An arginine on a loop of the target, a DUF3658 domain-containing protein from a Gammaproteobacteria bacterium, offers a binder a positive charge, hydrogen-bond donors and a long aliphatic stem. The site also includes an alanine-rich helix and a patch of aromatic side chains.

Target sequence: MRPSSSTAKTWRHWFPSMPANHRDLDPDPPLTTEQEARVRTLSKTVVSRIDASLVASASPRWRKVATVVAAALGEARGSAAGLPDVYYAQRVRELVAAGRLESFGDLSRMRYSEVRLPGHHRGEV

The starting design is a three-helix minibinder of 66 residues: SEADYNYTKMLIVVFLDLLEDNGSEPGFKDKDELIDYNVKVIAKEFGLDEDKAEEFKELVKKFISQ

This is the structural model for those sequences.
């Protein structure tokens, strides 16, 4: 049995206004109707650039989807028209379905899922 | 800009994840030390210069004190 590091979570007492520990694992919110309308008009070039940024923000090691999305949003600030984080999370799910990323955890929740580059099957379909 | 706003909000989300992951390690003396540590992690990961890291720290402090 490997011991984990000290696990005392006393830090929550320092931030009393933060939400209490809750087992609520609500999915990421859907795009609003306005956001869906905007996404529907994106060119294939813009979508491809977002996808490339997400893949570039992943690594062979597992990274939280929220971290990958944050990195892609940072890179896209000069070129993307303020598309929301939940759209980037949708693209992550599409990239996983296409085999461009591997996933672990529940992709409907970017804070509780991870992705990595596919590294063990290079050259396989 | 909207893009900057979306990015900053996601950095706050990443900070909250780091609190869950690192909050008990290595046994911080107080909340300021914990905040400073995790802001430095984010600044390194996302390439924030000193001015942007300081701005981010103040935003995080406001967010978590609400």
């Amino acid at each position: 049995m490997r011991p984990s590091s000290s696990t005392a979570k006393t830090w929550r007492h320092w931030f009393p206004s933060m939400p209490a520990n809750h087992r609520d694992l609500d999915p990421d919110p859907p795009l609003t109707t306005e956001q869906e309308a905007r996404v529907r008009t994106l060119s294939k070039t813009v979508v491809s650039r977002i996808d490339a940024s997400l893949v570039a923000s992943a690594s062979p090691r597992w990274r939280k989807v929220a971290t990958v999305v944050a990195a892609a949003l940072g890179e896209a600030r000069g070129s993307a028209a303020g598309l929301p984080d939940v759209y980037y999370a949708q693209r992550v799910r599409e990239l996983v379905a296409a085999g461009r990323l591997e996933s672990f955890g529940d992709l409907s929740r970017m804070r509780y899922s991870e992705v990595r580059l596919p590294g063990h099957h290079r050259g396989e379909v | 800009s909207e893009a900057d706003y979306n990015y900053t909000k996601m950095l706050i989300v990443v900070f909250l994840d780091l609190l869950e992951d690192n909050g008990s390690e290595p046994g911080f003396k107080d909340k300021d030390e914990l905040i400073d540590y995790n802001v430095k992690v984010i600044a390194k990961e996302f390439g924030l210069d000193e001015d942007k890291a300081e701005e981010f720290k103040e935003l995080v402090k406001k967010f978590i004190s609400q």

Every structure and effect described here is a computed prediction, unconfirmed by experiment.

That arginine, target R111, begins in a salt bridge with binder D17. Binder Y7, M10 and F46 gather around A70 on the target helix, while binder L19, F28, L34, I35 and I64 cover the target patch formed by W11, W14, F15 and M18. Each variant is compared with the template, the best design up to that point.

## Variant 1: I64M

The mutation I64M, near the end of the binder's third helix, is expected to help. Isoleucine rests against target F15 and M18, with a backbone hydrogen bond to S17. Methionine gives up that bond but keeps the packing and also reaches target W11, while binder F63 settles against M18. A longer, unbranched side chain probably follows this hydrophobic surface more closely. The variant becomes the template.

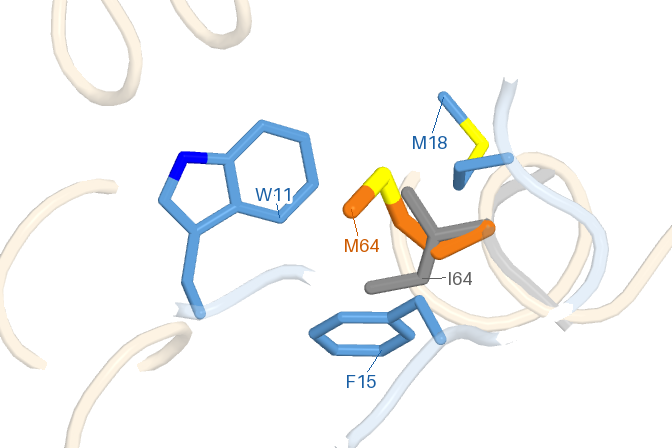
I64M with target W11, F15 and M18, showing the old side chain in gray, the new one in orange and the target residues in blue. Only one of the repeated predictions is pictured each time, with dashes for its possible hydrogen bonds; the text follows the consensus of the predictions, so the two can differ.

## Variant 2: L16I

In the first helix, L16I is expected to leave binding about the same. Leucine only grazes target M18 and R111, and isoleucine does likewise. With so little contact, the position of the branch in the side chain seems to matter little. The template keeps L16.

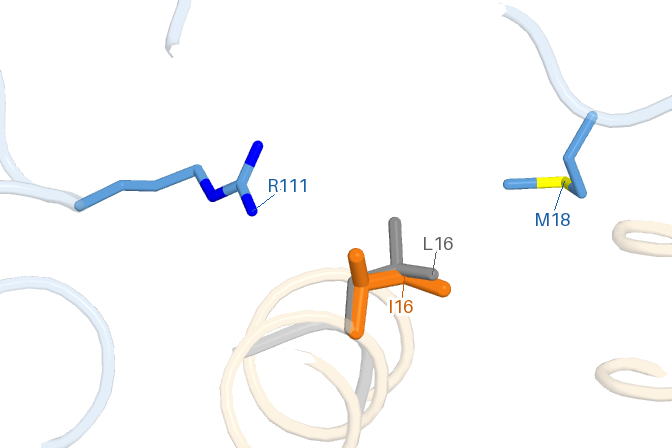
L16I beside target M18 and R111.

## Variant 3: M64R

With M64R, the design is expected to be a far weaker binder. Methionine's packing against target W11, F15 and M18 disappears, and arginine merely brushes S17. Binder L16 and L19 pick up contacts with target M18 and F15, respectively, without making up the loss. The patch accommodates both isoleucine and methionine, so the likely problem is a charged group that a nonpolar surface cannot satisfy. M64 stays.

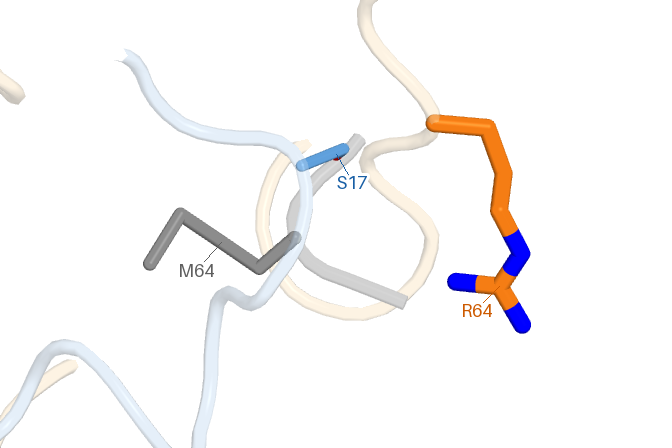
M64R near target S17, with the old binder laid onto the new pose.

## Variant 4: E45N

No appreciable change in binding is expected from E45N, in the second helix. Glutamate forms a salt bridge with target R63, whereas the shorter, neutral asparagine has no lasting contact with the target. The ion pair apparently contributes little, as often happens when water competes for both charges. The template retains E45.

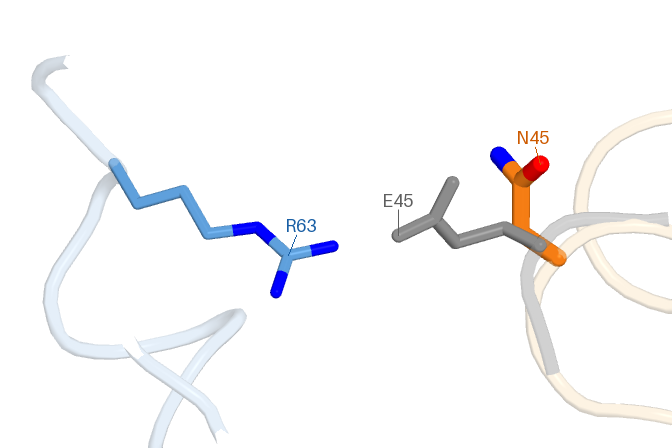
E45N and target R63.

## Variant 5: V14A

V14A, in the first helix, is expected to hurt greatly. Valine makes only light contact with target A66, T67 and A70, yet the alanine variant cannot be placed reliably on the target. Those contacts do not explain so large an effect. Valine may fill space that supports the binder's helices against the target, and it remains in the template.

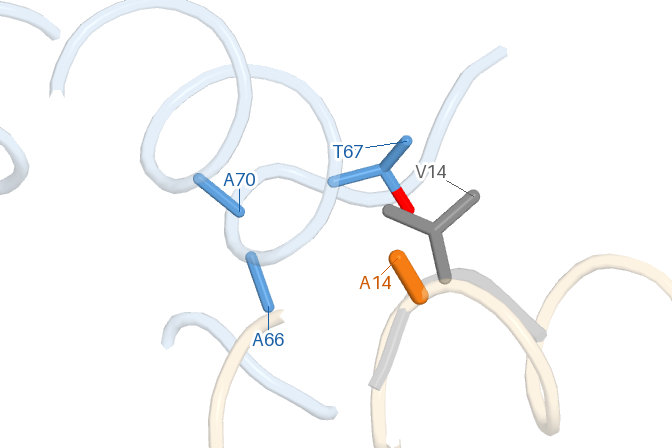
V14A with target A66, T67 and A70.

## Variant 6: D30N

The loop mutation D30N is expected to be about neutral. Aspartate and asparagine are nearly the same shape, and each just skims target W14. The negative charge therefore seems unimportant at this position, immediately before the binder's second helix. The template is unchanged.

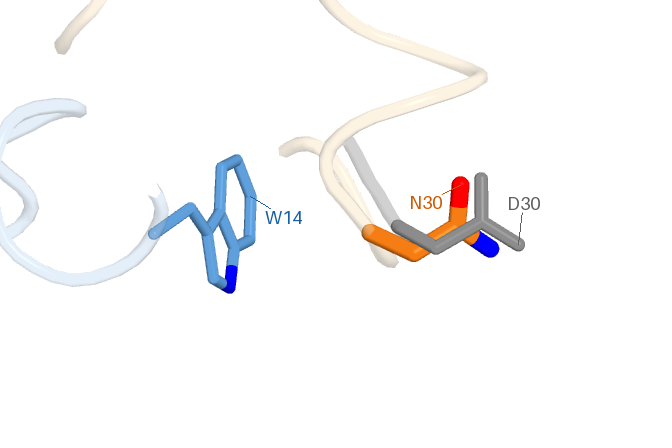
D30N next to target W14.

## Variant 7: F63I

A design carrying F63I, in the third helix, is expected to bind about as well as the template. Phenylalanine lies against target M18, while the smaller isoleucine scarcely reaches it. The ring's contact appears dispensable, perhaps because neighboring binder M64 also covers M18. F63 is kept.

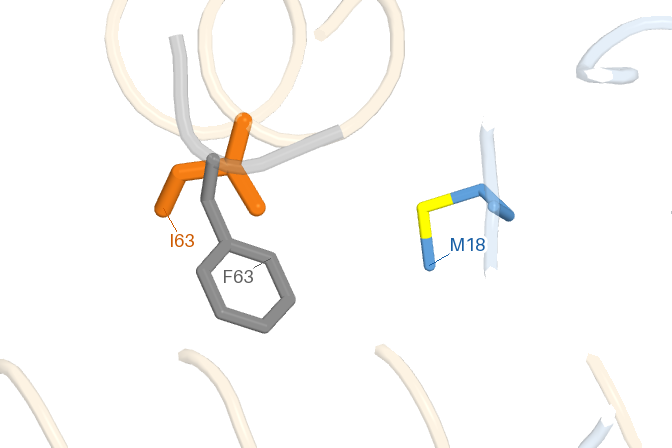
F63I beside target M18.

## Variant 8: D17N

With D17N, in the first helix, the design is expected to be a stronger binder. Aspartate lies against target R111 and forms a salt bridge with it. Asparagine keeps the packing and replaces the ion pair with hydrogen bonds to both the backbone and the side chain of R111. Binder E20 now makes a salt bridge to R111 and also packs against and hydrogen-bonds to target Y112, while binder A3 loses touch with target R77.

An amide can donate as well as accept hydrogen bonds, which plausibly lets it engage the target loop more fully and leaves the charge pairing to E20. The template now carries D17N/I64M.

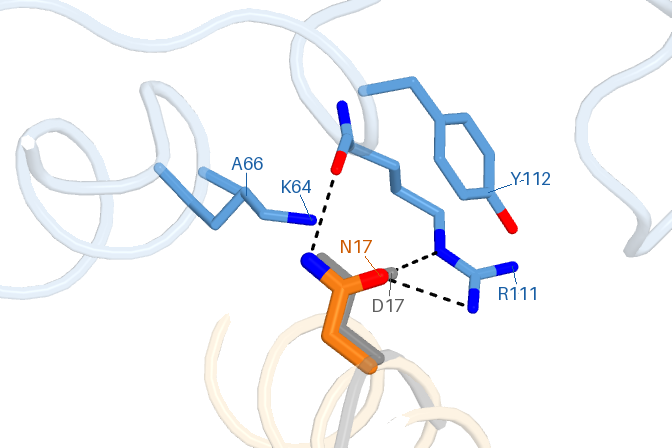
D17N among target K64, A66, R111 and Y112.

## Variant 9: D30F

D30F is expected to hurt severely. Aspartate has only a glancing contact with target W14, and with phenylalanine no dependable bound arrangement emerges. The contacts offer no clear cause. Since asparagine is tolerated, the loop may need a small polar residue, of the kind that often caps the start of a helix. D30 stays.

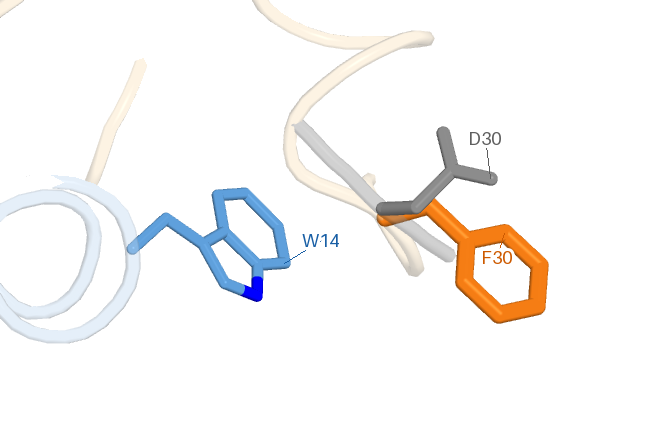
D30F near target W14, with the variant laid onto the earlier design's pose.

## Variant 10: N17E

The N17E variant is expected to be a much weaker binder. Glutamate forms a salt bridge with target R111 and leans on both K64 and R111, but asparagine's hydrogen bonds are gone. Binder E20 also loses its hold on target R111 and Y112. Both acids tried at position 17 fare worse than the amide, suggesting that the network shared by N17 and E20 is worth more than a direct ion pair. The template keeps N17.

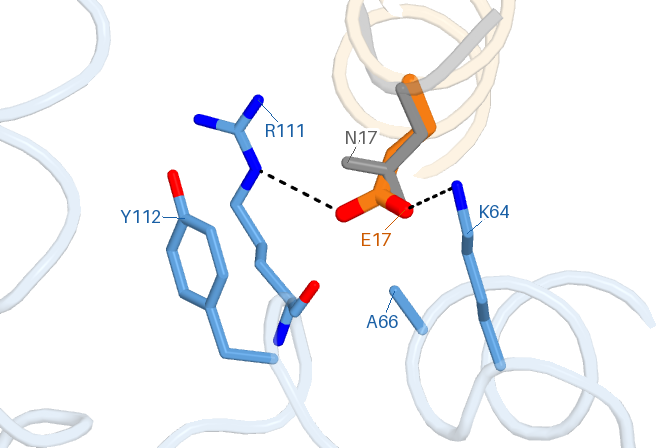
N17E among target K64, A66, R111 and Y112.

## Variant 11: Y7V

In the first helix, Y7V is expected to hurt considerably. Tyrosine stretches across target A70, L73, G74 and R77, whereas valine reaches only L73 and G74. Farther along, binder E20 no longer packs against target Y112. Alanine and glycine leave a shallow surface on the target helix, which a broad ring probably covers better than a short, branched side chain. Y7 is retained.

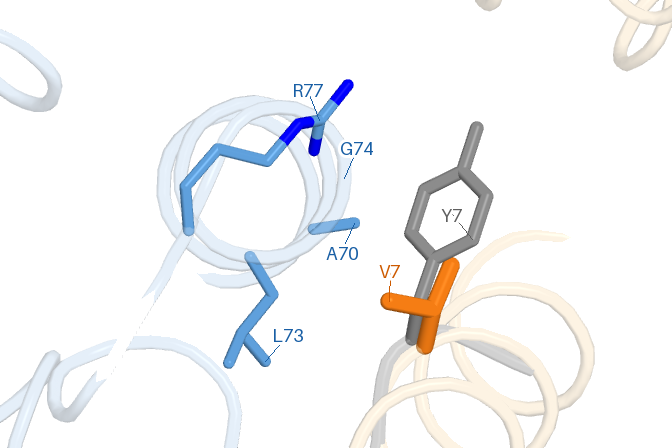
Y7V with target A70, L73, G74 and R77.

## Variant 12: L16D

A far weaker binder is expected from L16D. In place of leucine's faint contacts with target M18 and R111, aspartate makes a salt bridge to R111. Binder A3 gains contact with target A81, but binder Y7 and F63 lose their packing against target R77 and M18, respectively. Given that isoleucine is tolerated, the position seems to need hydrophobic character, and a charge here may shift how the binder sits. L16 stays.

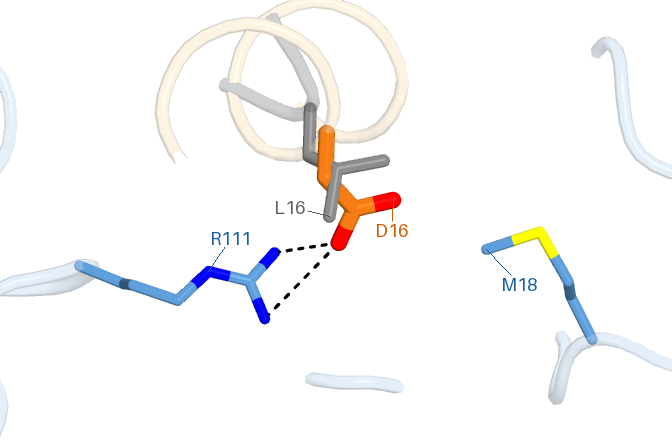
L16D beside target M18 and R111.

## Variant 13: F46K

The second-helix mutation F46K is expected to hurt badly. Phenylalanine covers target A70 and A71, while the lysine variant has no trustworthy placement on the target. Alanine methyl groups suit an aromatic face and offer nothing to a charged amine, which may account for the loss. The template keeps F46.

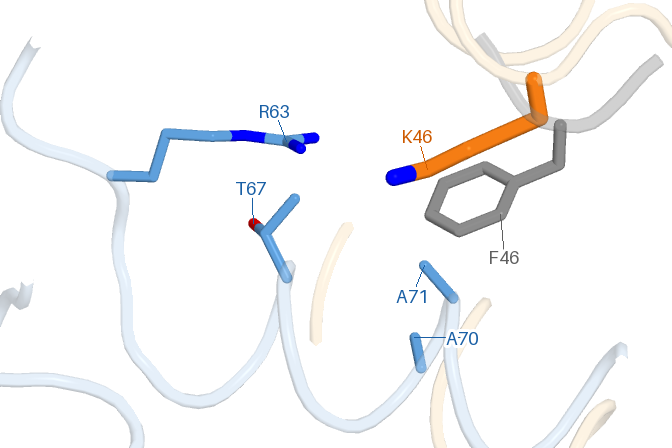
F46K with target R63, T67, A70 and A71.

## Variant 14: E25L

E25L, in the loop after the first helix, is expected to make little difference. Glutamate pairs with target R2, and leucine finds no steady partner. As at binder position 45, the salt bridge seems expendable, here perhaps because it joins loops that are free to move. The mutation is not carried forward.

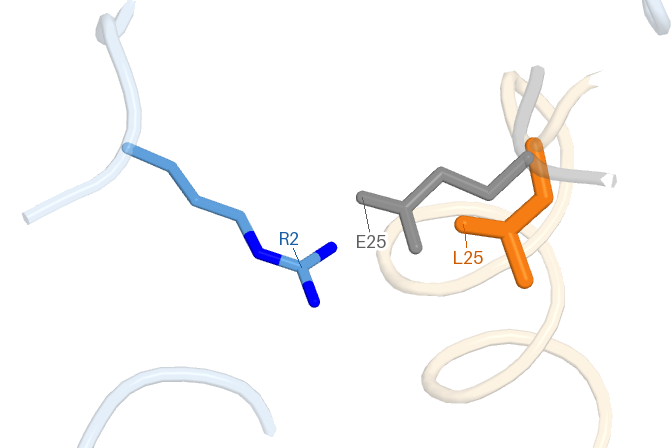
E25L and target R2.

## Variant 15: M10Y

With M10Y, in the first helix, the design is expected to be a much weaker binder. Methionine nestles among target A66, V69, A70, L73, D85 and M110. The tyrosine variant's position on the target is too uncertain to assign contacts. A pocket that suits a slender, flexible side chain probably has no room for a rigid ring with a polar tip. M10 remains.

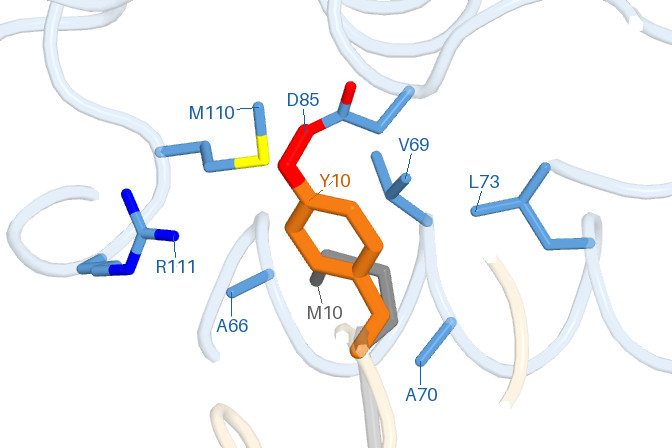
M10Y among target A66, V69, A70, L73, D85, M110 and R111.

## Variant 16: V13K

V13K, also in the first helix, is expected to hurt. Valine rests against target R111, and lysine keeps that contact while adding a salt bridge to target D85. Binder A3 and L16 gain packing against target R77 and R111, respectively, but binder L34 parts from target W11. The cost of confining a positive charge beside R111 may outweigh the new ion pair. The template retains V13.

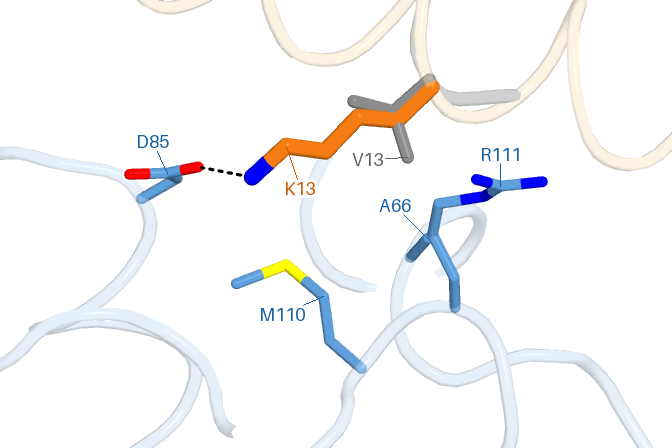
V13K with target A66, D85, M110 and R111.

## The resulting design

The best design overall carries D17N/I64M: SEADYNYTKMLIVVFLNLLEDNGSEPGFKDKDELIDYNVKVIAKEFGLDEDKAEEFKELVKKFMSQ

It is expected to be a far stronger binder than the starting design, and its interface is predicted with confidence.

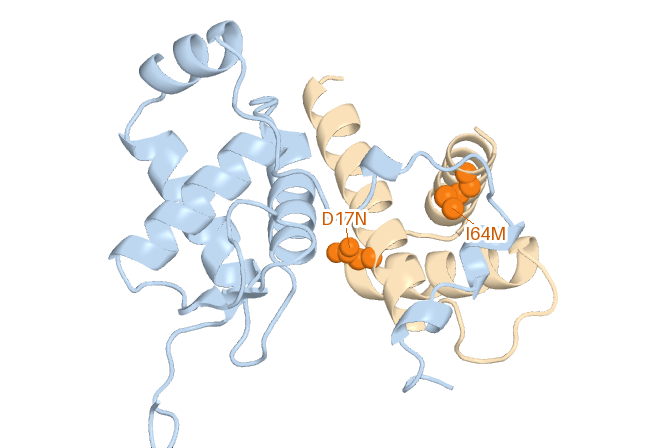
The whole final complex, with the target in pale blue, the binder in pale orange and the side chains changed by D17N/I64M as orange spheres.

Against the target's alanine-rich helix, the predictions favor well-fitted nonpolar packing: a flexible methionine at binder position 10 and aromatic rings at 7 and 46. Valine is preferred to alanine at 14, despite its light contact. On the target patch around F15 and M18, binder position 64 does best with a long hydrophobic side chain, methionine ahead of isoleucine. At target R111 and Y112, the favored arrangement is a neutral amide at binder position 17 working with glutamate at 20, supported by nonpolar residues at 13 and 16.

The predictions argue against the charged residues tried at binder positions 13, 16, 17, 46 and 64, against shrinking 7 or 14, and against bulky rings at 10 or 30. They tolerate a smaller hydrophobic residue at 63 and the loss of the salt bridge at either 25 or 45. Although the site is rich in arginine, they favor close packing and well-placed hydrogen bonds over salt bridges gained at the expense of either.